A binder for this site on the DUF503 domain-containing protein from the Terrabacteria group faces an awkward chemical problem. The surface is largely helical, with acidic and basic side chains close together, so a charge that complements one residue can repel its neighbour.

The target sequence is: MVETTVRAIVGLLSVDLFISDALTLKDRRRVVKSLLDRLANRHNVAVADLGPDRANQATLAVTTVANEESHVHRVLDAALRLIKSEPRAVCESSSIEII

The starting antibody Fv is: VH: QVQLKESGPGLVAPSQSLSITCTVSGFSLSDNEVNWVRQPPEKGLEWLGMIRSFGTTFYNSALKSRLSITKDNSKSQVFLKMNSLQTDDTARYYCAMFLYLEDTDYWGQGTLVTVSA VL: NIMMTQSPSSLAVSAGEKVTMSCKSSQSLLSITDGKYGLAWYQQKPGQSPKLLIYWASTRFSGVPDRFTGSGSGTDFTLTINSVQTEDLAVYYCHQYYDKETFGGGTKLEIK

Here is the predicted structure of the unmutated complex.
């Protein structure tokens, strides 16, 4: 049986960053805000800086919702590529979870 | 610059398994998705399946029981395995990246696989 | 899988004529969150690999001539070639990418 129902599939991308050359929390904020703004402008995602309050570290959360799982993955894969294109930061780890 | 190149056996006997390797360059598989598409001679394109950056796979439901897609990020290689080959599995097999969110796509040149007794 | 049905399966026209071909999906391709349809059109000339013409239903890929126009919504999509050229001899495939991937069966365009 095939039924058409409204589905909400939520994906969460978590990325741990090392921010090269960040000596202060102000340096950190500059890089992280730039990344979060670009993510939200380029893709239909919600974004957050999860901390910690240390100059050279950041954990970013990126989430999206769609009615098909493969589309959620497509969006979050593109978000990951954008994050990895940032020259001021190195992606130390990343993960995707479907909620 | 991104390139994809398929490498396969050329000729395979019926009932055997097919193994094709897609080698990617200019891009990392840790943030790279790869699709497999085939085209029998004089026929249309048929999507087989894909593997996402984190290893999640999706398959064409009609072929799912015979397909396995895996990868080795360190070697920049994606592997297609198809079991129980028949003569109608004769086709050109492509690997491809459908990056429509980045306003582009990439295709390999394809490799011909002939299934013949 | 989302089923993609193309029509006609083939057609022949004279150079300079307008051509319209149809692609129909078994369910809506609308990404409500993106406001766009996950639908692409490919051109495959004899002996060549497929080449992207249109994505997001109506966005022309870089370098594609203006005579190629994609349109449609929901489940019904159209590729139009306003003034067919002899080099447009090809099979045209629609491709959905919202739920996994699916290609249509193709429309073969011949020039008389």
């Amino acid at each position: 049986m095939v039924e058409t129902t409204v589905r909400a599939i939520v994906g969460l991308l978590s990325v741990d960053l090392f921010i090269s050359d960040a000596l202060t929390l102000k340096d950190r904020r500059r890089v992280v805000k730039s990344l979060l703004d670009r993510l939200a402008n380029r893709h239909n995602v919600a974004v957050a800086d999860l901390g910690p309050d240390r100059a050279n570290q950041a954990t970013l959360a990126v989430t999206t919702v769609a009615n098909e799982e493969s589309h959620v993955h497509r969006v979050l894969d593109a978000a990951l590529r954008l994050i990895k294109s940032e020259p001021r930061a190195v992606c130390e780890s990343s993960s995707i979870e479907i909620i | 610059q991104v390139q994809l190149k398929e490498s396969g056996p050329g000729l395979v006997a019926p009932s055997q398994s097919l193994s094709i390797t897609c080698t990617v360059s200019g891009f990392s598989l840790s943030d790279n998705e790869v699709n497999w598409v085939r085209q029998p001679p004089e026929k249309g394109l048929e999507w087989l399946g894909m593997i996402r950056s984190f290893g999640t796979t999706f398959y064409n439901s009609a072929l799912k029981s015979r397909l396995s897609i895996t990868k080795d990020n360190s070697k920049s290689q994606v592997f297609l395995k198809m079991n129980s080959l028949q003569t109608d599995d004769t086709a050109r097999y492509y690997c491809a990246m459908f990056l429509y969110l980045e306003d582009t796509d990439y295709w390999g040149q394809g490799t011909l696989v002939t299934v013949s007794a | 899988n989302i089923m993609m049905t193309q029509s006609p399966s083939s057609l022949a026209v004279s150079a300079g004529e307008k051509v319209t071909m149809s692609c129909k999906s078994s369910q809506s391709l609308l990404s409500i969150t993106d406001g766009k349809y996950g639908l692409a059109w490919y051109q495959q000339k004899p002996g060549q690999s497929p080449k992207l013409l249109i994505y997001w239903a109506s966005t022309r890929f870089s370098g594609v001539p203006d005579r190629f126009t994609g349109s449609g919504s929901g489940t019904d999509f159209t590729l139009t070639i306003n003034s067919v050229q002899t080099e447009d001899l090809a099979v045209y495939y629609c491709h959905q990418y919202y739920d996994k991937e699916t290609f249509g069966g193709g429309t073969k365009l011949e020039i008389k």

Heavy-chain residues carry the prefix H:, light-chain residues carry L:, and target residues have no prefix. Numbering runs sequentially along each chain, without an antibody numbering scheme. All structures and binding changes here come from computed predictions of the interface, not from measurements.

At the outset, the heavy chain covers the helix bearing H73, R74, D77, R81 and K84, while the light chain meets N44 and the stretch from N67 to R74. Each mutant is built on the best design so far, called the current lead, and compared with it.

The first mutant carries L:Y98H in CDR-L3, where the tyrosine hydrogen-bonds to N67 and rests against N67 and E68. With this swap in place, the binder is predicted to outbind the starting design, and it becomes the current lead. The histidine keeps only the E68 contact, while H:D31 gains a salt bridge to K84. A smaller, polar ring may suit this acidic loop, and the bond to N67 appears dispensable.

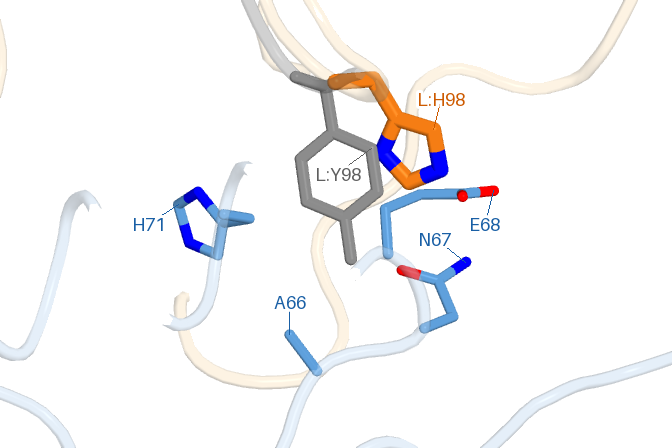
L:Y98H beside N67 and E68, with the old side chain in gray, the new one in orange and target residues in blue. The close-ups each come from a single predicted structure, whose polar contacts are dashed; only those that persist from model to model count as bonds in the text.

L:D34E lengthens a CDR-L1 aspartate that hydrogen-bonds to H71. Here the takeaway is that predicted binding deteriorates, so the aspartate stays. Glutamate keeps the bond and presses against H71, but contacts shift elsewhere: new hydrogen bonds form, and H:E33 loses its salt bridge to R81. The extra methylene may nudge the whole Fv out of its preferred position.

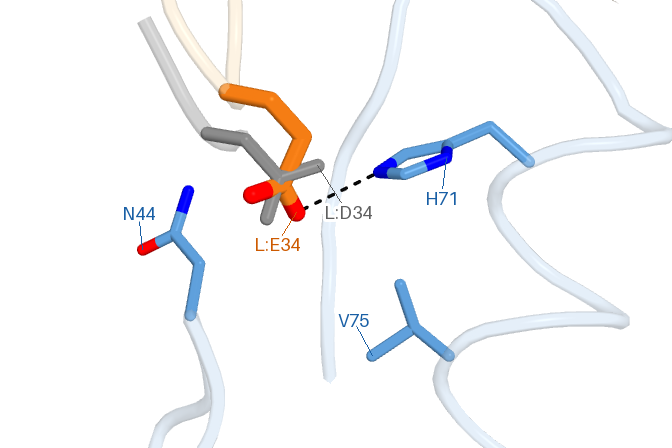
L:D34E with target residues N44, H71 and V75.

In CDR-L2, L:W56T replaces a tryptophan that only grazes H71. The binder bearing it is expected to stick less well than the current lead, and the swap is dropped. Threonine makes no lasting target contact, and both the L:D34 bond to H71 and the H:D31 bridge to K84 disappear. The large ring may serve to brace neighbouring residues.

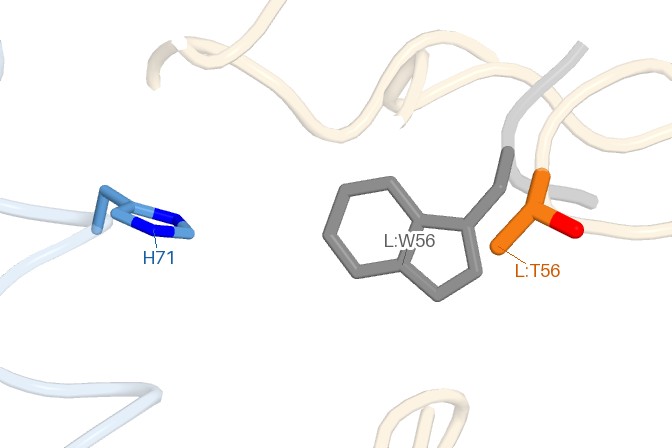
L:W56T near target residue H71.

L:S31L puts a hydrophobic side chain where a CDR-L1 serine hydrogen-bonds to H71. With it in place, the modelled binder appears to match the current lead, which keeps its serine. Leucine lies against H71, and a backbone hydrogen bond to R74 passes from H:F98 to L:Y97. Nonpolar contact with the histidine seems a roughly even trade for the serine's bond.

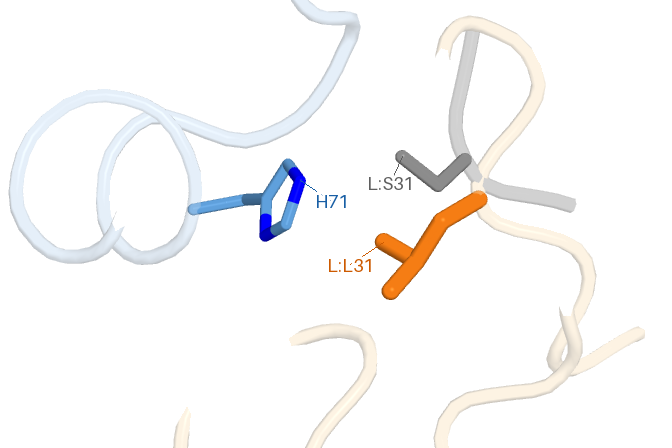
L:S31L beside target residue H71.

The next mutant combines H:F98D in CDR-H3 with L:S31R. The phenylalanine bonds to R74 through its backbone, and the serine bonds to H71. The takeaway for this pair is that computed binding deteriorates sharply, and neither swap is kept. No reliable bound arrangement emerges, so there are no contacts to explain why. Either new charge, or the loss of the ring, could be responsible.

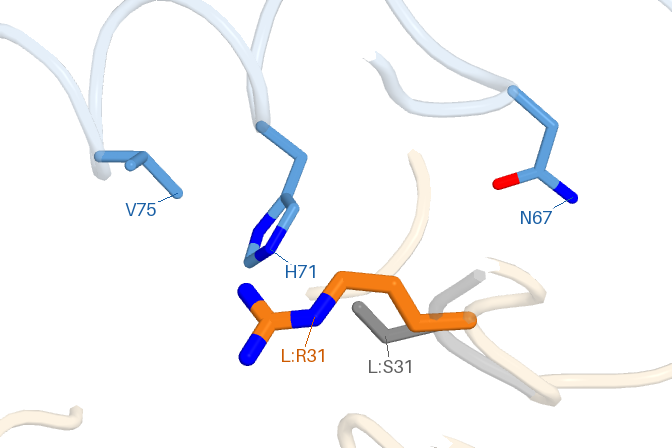
L:S31R laid onto the earlier design's pose, with N67, H71 and V75.

L:D99S removes a CDR-L3 carboxylate that sits against the similarly charged E68. This binder is predicted to stick better than the current lead and takes its place. Serine stays in contact with E68 and now hydrogen-bonds to it, while H:S53 adds a backbone bond to D77. The likely benefit is that a small hydrogen-bond donor replaces a repelling charge.

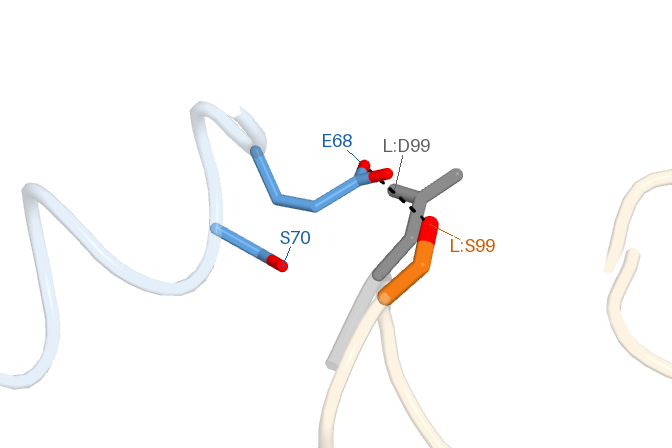
L:D99S with target residues E68 and S70.

H:T56K changes a CDR-H2 threonine that rests on H73. With lysine in place, the binder is predicted to underperform the current lead, so threonine remains. Lysine still touches H73 and forms a salt bridge with E69, but H:N32 leaves R81 and H:S53 loses its backbone bond to D77. The new ion pair apparently cannot make up for the fit of a short, branched side chain.

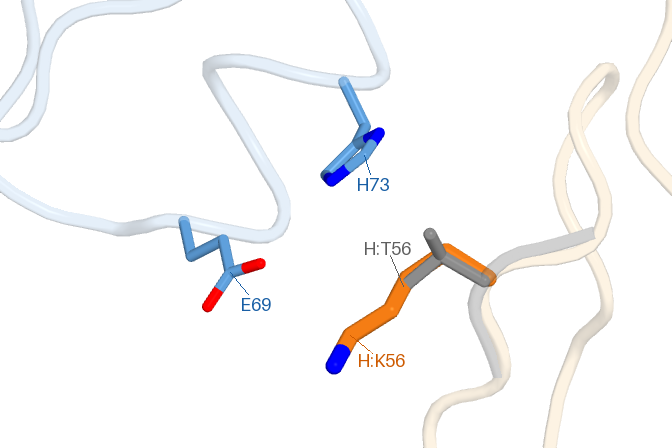
H:T56K with target residues E69 and H73.

H:N32Q and H:L101T come together. The CDR-H1 asparagine touches R81, and the CDR-H3 leucine nestles among R74, V75 and A78. The takeaway is a steep fall in predicted binding, and both swaps are discarded. The mutant cannot be placed on the target with confidence. Threonine may cover the leucine's nonpolar patch poorly, although the longer glutamine could also be at fault.

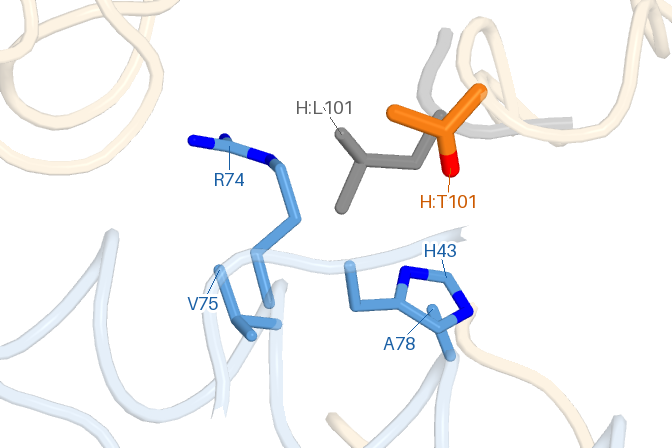
H:L101T with target residues R74, V75 and A78.

Another mutant pairs H:R52L with L:Y97G. The CDR-H2 arginine forms a salt bridge with D77 and lies against H73 and the like-charged R74, which the CDR-L3 tyrosine also touches. The binder bearing both is expected to stick far worse than the current lead and is set aside. Its bound position is uncertain. Shrinking both side chains may leave R74 poorly enclosed, but their effects cannot be separated.

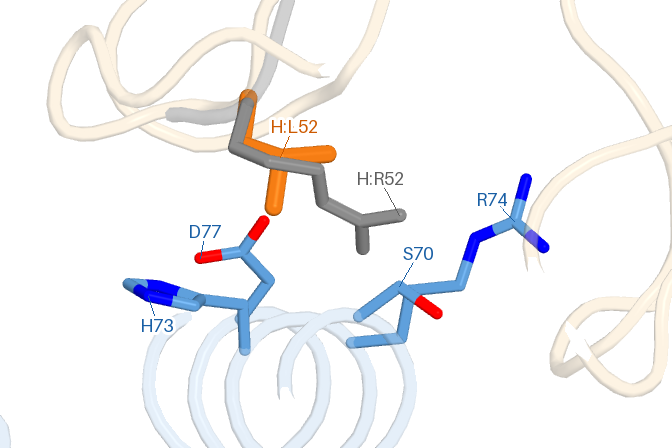
H:R52L with target residues S70, H73, R74 and D77.

L:H98F revisits the histidine that leans on E68. With phenylalanine in place, the modelled binder appears to fall short of the current lead, so histidine is retained. The new ring touches N67 and E68, as the original tyrosine does. Since histidine outranks both, a compact polar ring probably matters more here than reaching N67.

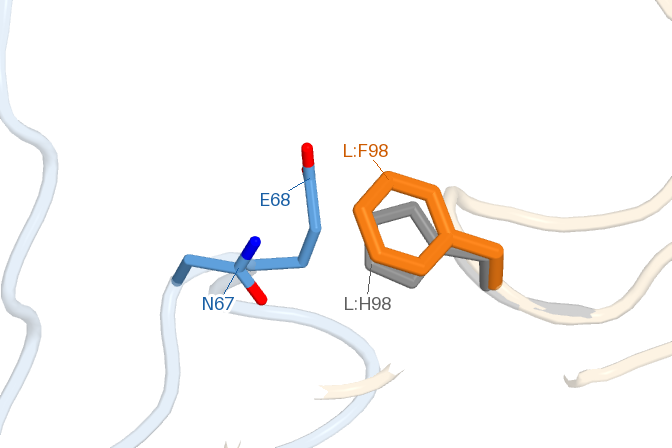
L:H98F beside target residues N67 and E68.

Next door, L:S99N alters the serine that touches and hydrogen-bonds to E68. The takeaway is that predicted binding weakens, and serine stays. Asparagine makes the same kinds of contact, so the local picture explains little. The distant H:S53 backbone bond to D77 is lost, hinting that the smaller serine lets the Fv settle better.

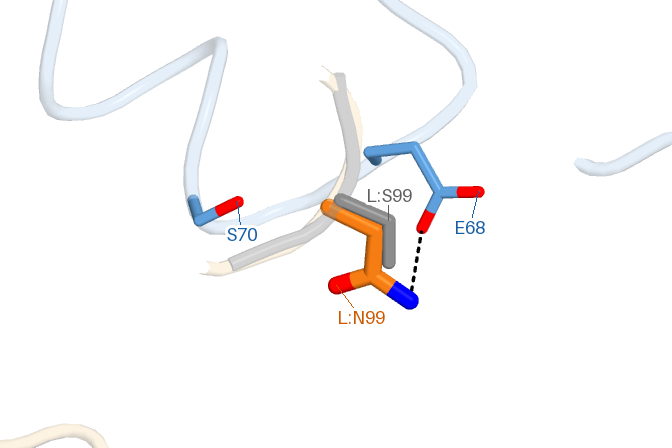
L:S99N with target residues E68 and S70.

H:E33S removes a CDR-H1 glutamate that forms a salt bridge with R81 but also lies near the acidic D77. This binder is predicted to stick far less well than the current lead and is not carried forward. No dependable complex is obtained. Pairing with R81 is plausibly worth more than any relief from repulsion by D77.

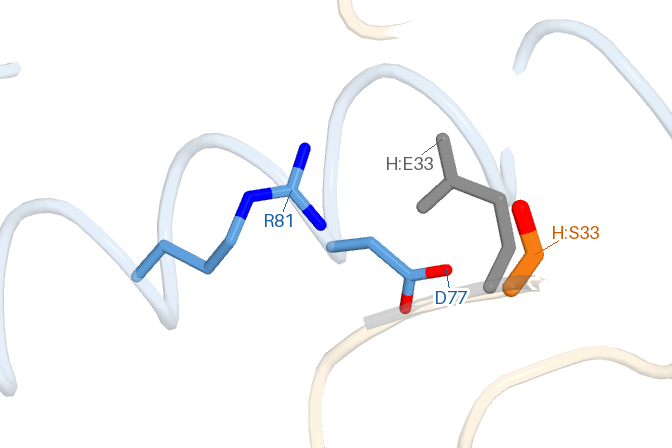
H:E33S with target residues D77 and R81.

H:T56S and L:S99M together change the threonine on H73 and the serine bonded to E68. With both in place, the binder is predicted to trail the current lead by a wide margin, and neither is adopted. The prediction settles on no clear binding position. Methionine cannot reproduce the serine's hydrogen bond, but this mutant alone cannot show which swap does the damage.

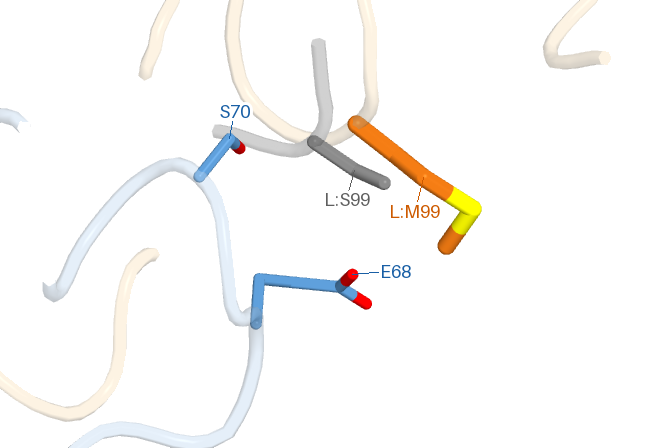
L:S99M with target residues E68 and S70.

H:E33Y puts an aromatic ring in place of the glutamate that pairs with R81 near D77. The takeaway is a large drop in computed binding, so glutamate remains. Again the complex is too uncertain to read. A small and a large neutral replacement both fare badly, which suggests that the negative charge is what counts.

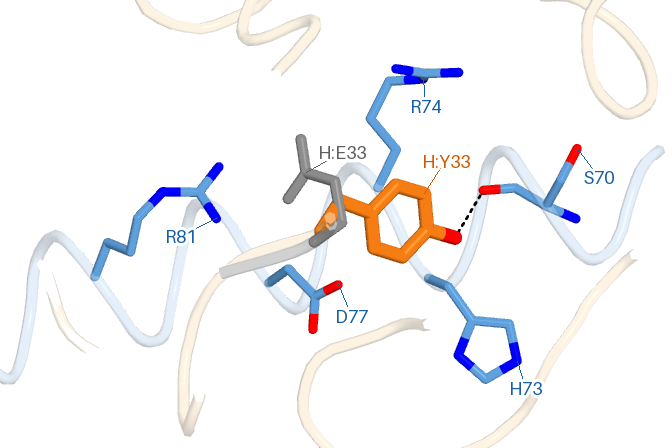
H:E33Y with target residues H73, R74, D77 and R81.

L:E101G removes the CDR-L3 side chain that forms a salt bridge with R74. The binder bearing it is expected to hold the target far more weakly than the current lead, and it is rejected. Glycine has no persistent target contact, and the bridges from H:E33 to R81 and from H:R52 to D77 vanish too. This glutamate may anchor a charge network spanning both chains, though glycine's flexibility could also contribute.

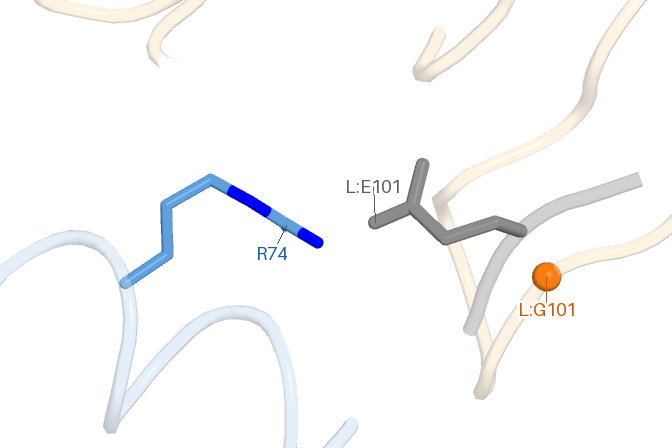
L:E101G near target residue R74.

H:T56S now appears alone, trimming a methyl group from the threonine against H73. With it in place, the binder is predicted to underperform the current lead severely, so threonine is kept. Serine scarcely reaches H73, and the H:S53 backbone bond to D77 is lost, as it is with lysine. Threonine's branched shape probably helps seat CDR-H2. This swap could account for the earlier double mutant's decline, leaving the effect of L:S99M unknown.

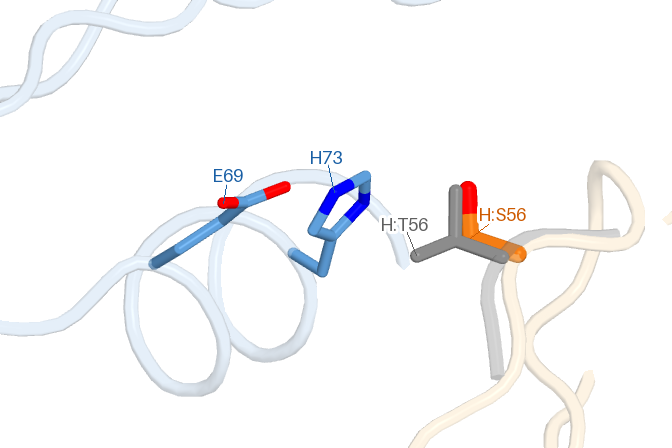
H:T56S with target residues E69 and H73.

H:R52F is combined with L:S31I. The arginine bridges to D77 while touching H73 and R74, and the serine hydrogen-bonds to H71. The binder bearing this pair is predicted to stick better than the current lead, and both swaps are carried forward. Phenylalanine spreads across S70, H73, R74 and D77, and isoleucine rests on H71. L:D34 gains a bond to N44, the backbone bond to R74 moves from H:F98 to L:Y97, and CDR-L1 gives up some packing against N44 and N67.

A broad neutral ring may repay the lost salt bridge by covering the helix without repelling R74. The even result for L:S31L hints that phenylalanine contributes more, but neither swap is tested alone, so the gain belongs to the pair.

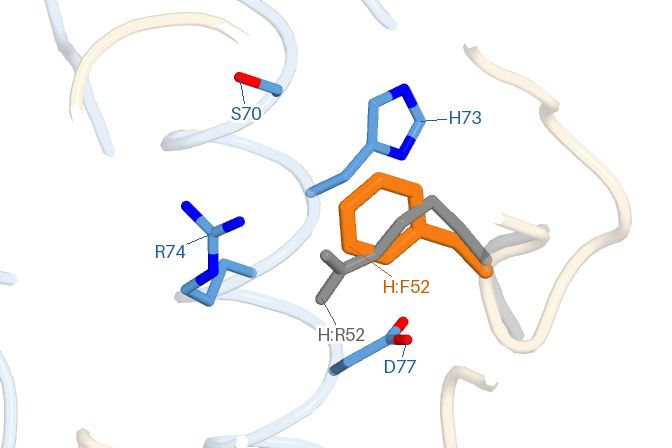
H:R52F with target residues S70, H73, R74 and D77.

The best design overall carries H:R52F, L:S31I, L:Y98H and L:D99S. It is predicted to bind far better than the starting Fv, and its interface is modelled with confidence.

Its sequence is: VH: QVQLKESGPGLVAPSQSLSITCTVSGFSLSDNEVNWVRQPPEKGLEWLGMIFSFGTTFYNSALKSRLSITKDNSKSQVFLKMNSLQTDDTARYYCAMFLYLEDTDYWGQGTLVTVSA VL: NIMMTQSPSSLAVSAGEKVTMSCKSSQSLLIITDGKYGLAWYQQKPGQSPKLLIYWASTRFSGVPDRFTGSGSGTDFTLTINSVQTEDLAVYYCHQYHSKETFGGGTKLEIK

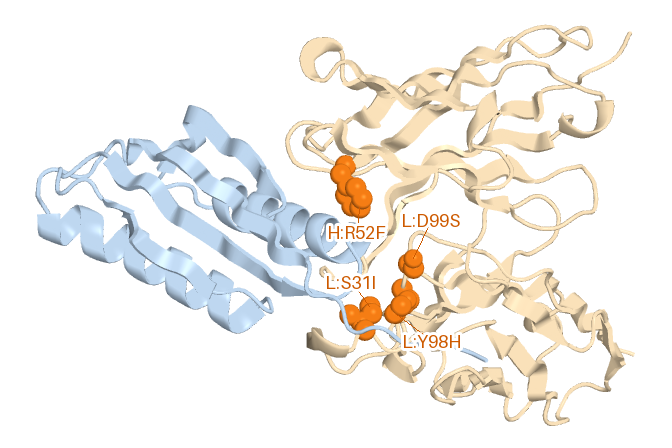
The whole final complex, with the target in pale blue, the binder in pale orange and side chains that differ from the start as orange spheres.

For this target, the predictions favor acidic partners for the helix's basic residues, especially L:E101 for R74 and H:E33 for R81. H:E102 and H:D31 also form salt bridges, to R81 and K84, and H:F54 covers the patch around L13, L80 and I96, though no swap tests these positions. Beside E68, the preference is for compact polar residues, with histidine at L:98 and serine at L:99.

Elsewhere the predictions reward shape: threonine at H:56 against H73, the shorter acid at L:34, tryptophan at L:56, and phenylalanine at H:52 together with isoleucine at L:31. Leucine at H:101 also looks worth keeping, on the weaker evidence of a double mutant. They disfavor removing the glutamates at H:33 and L:101, placing an acid against E68, and trimming side chains just because their contacts look minor. Even a new salt bridge can leave predicted binding weaker when contacts elsewhere are lost.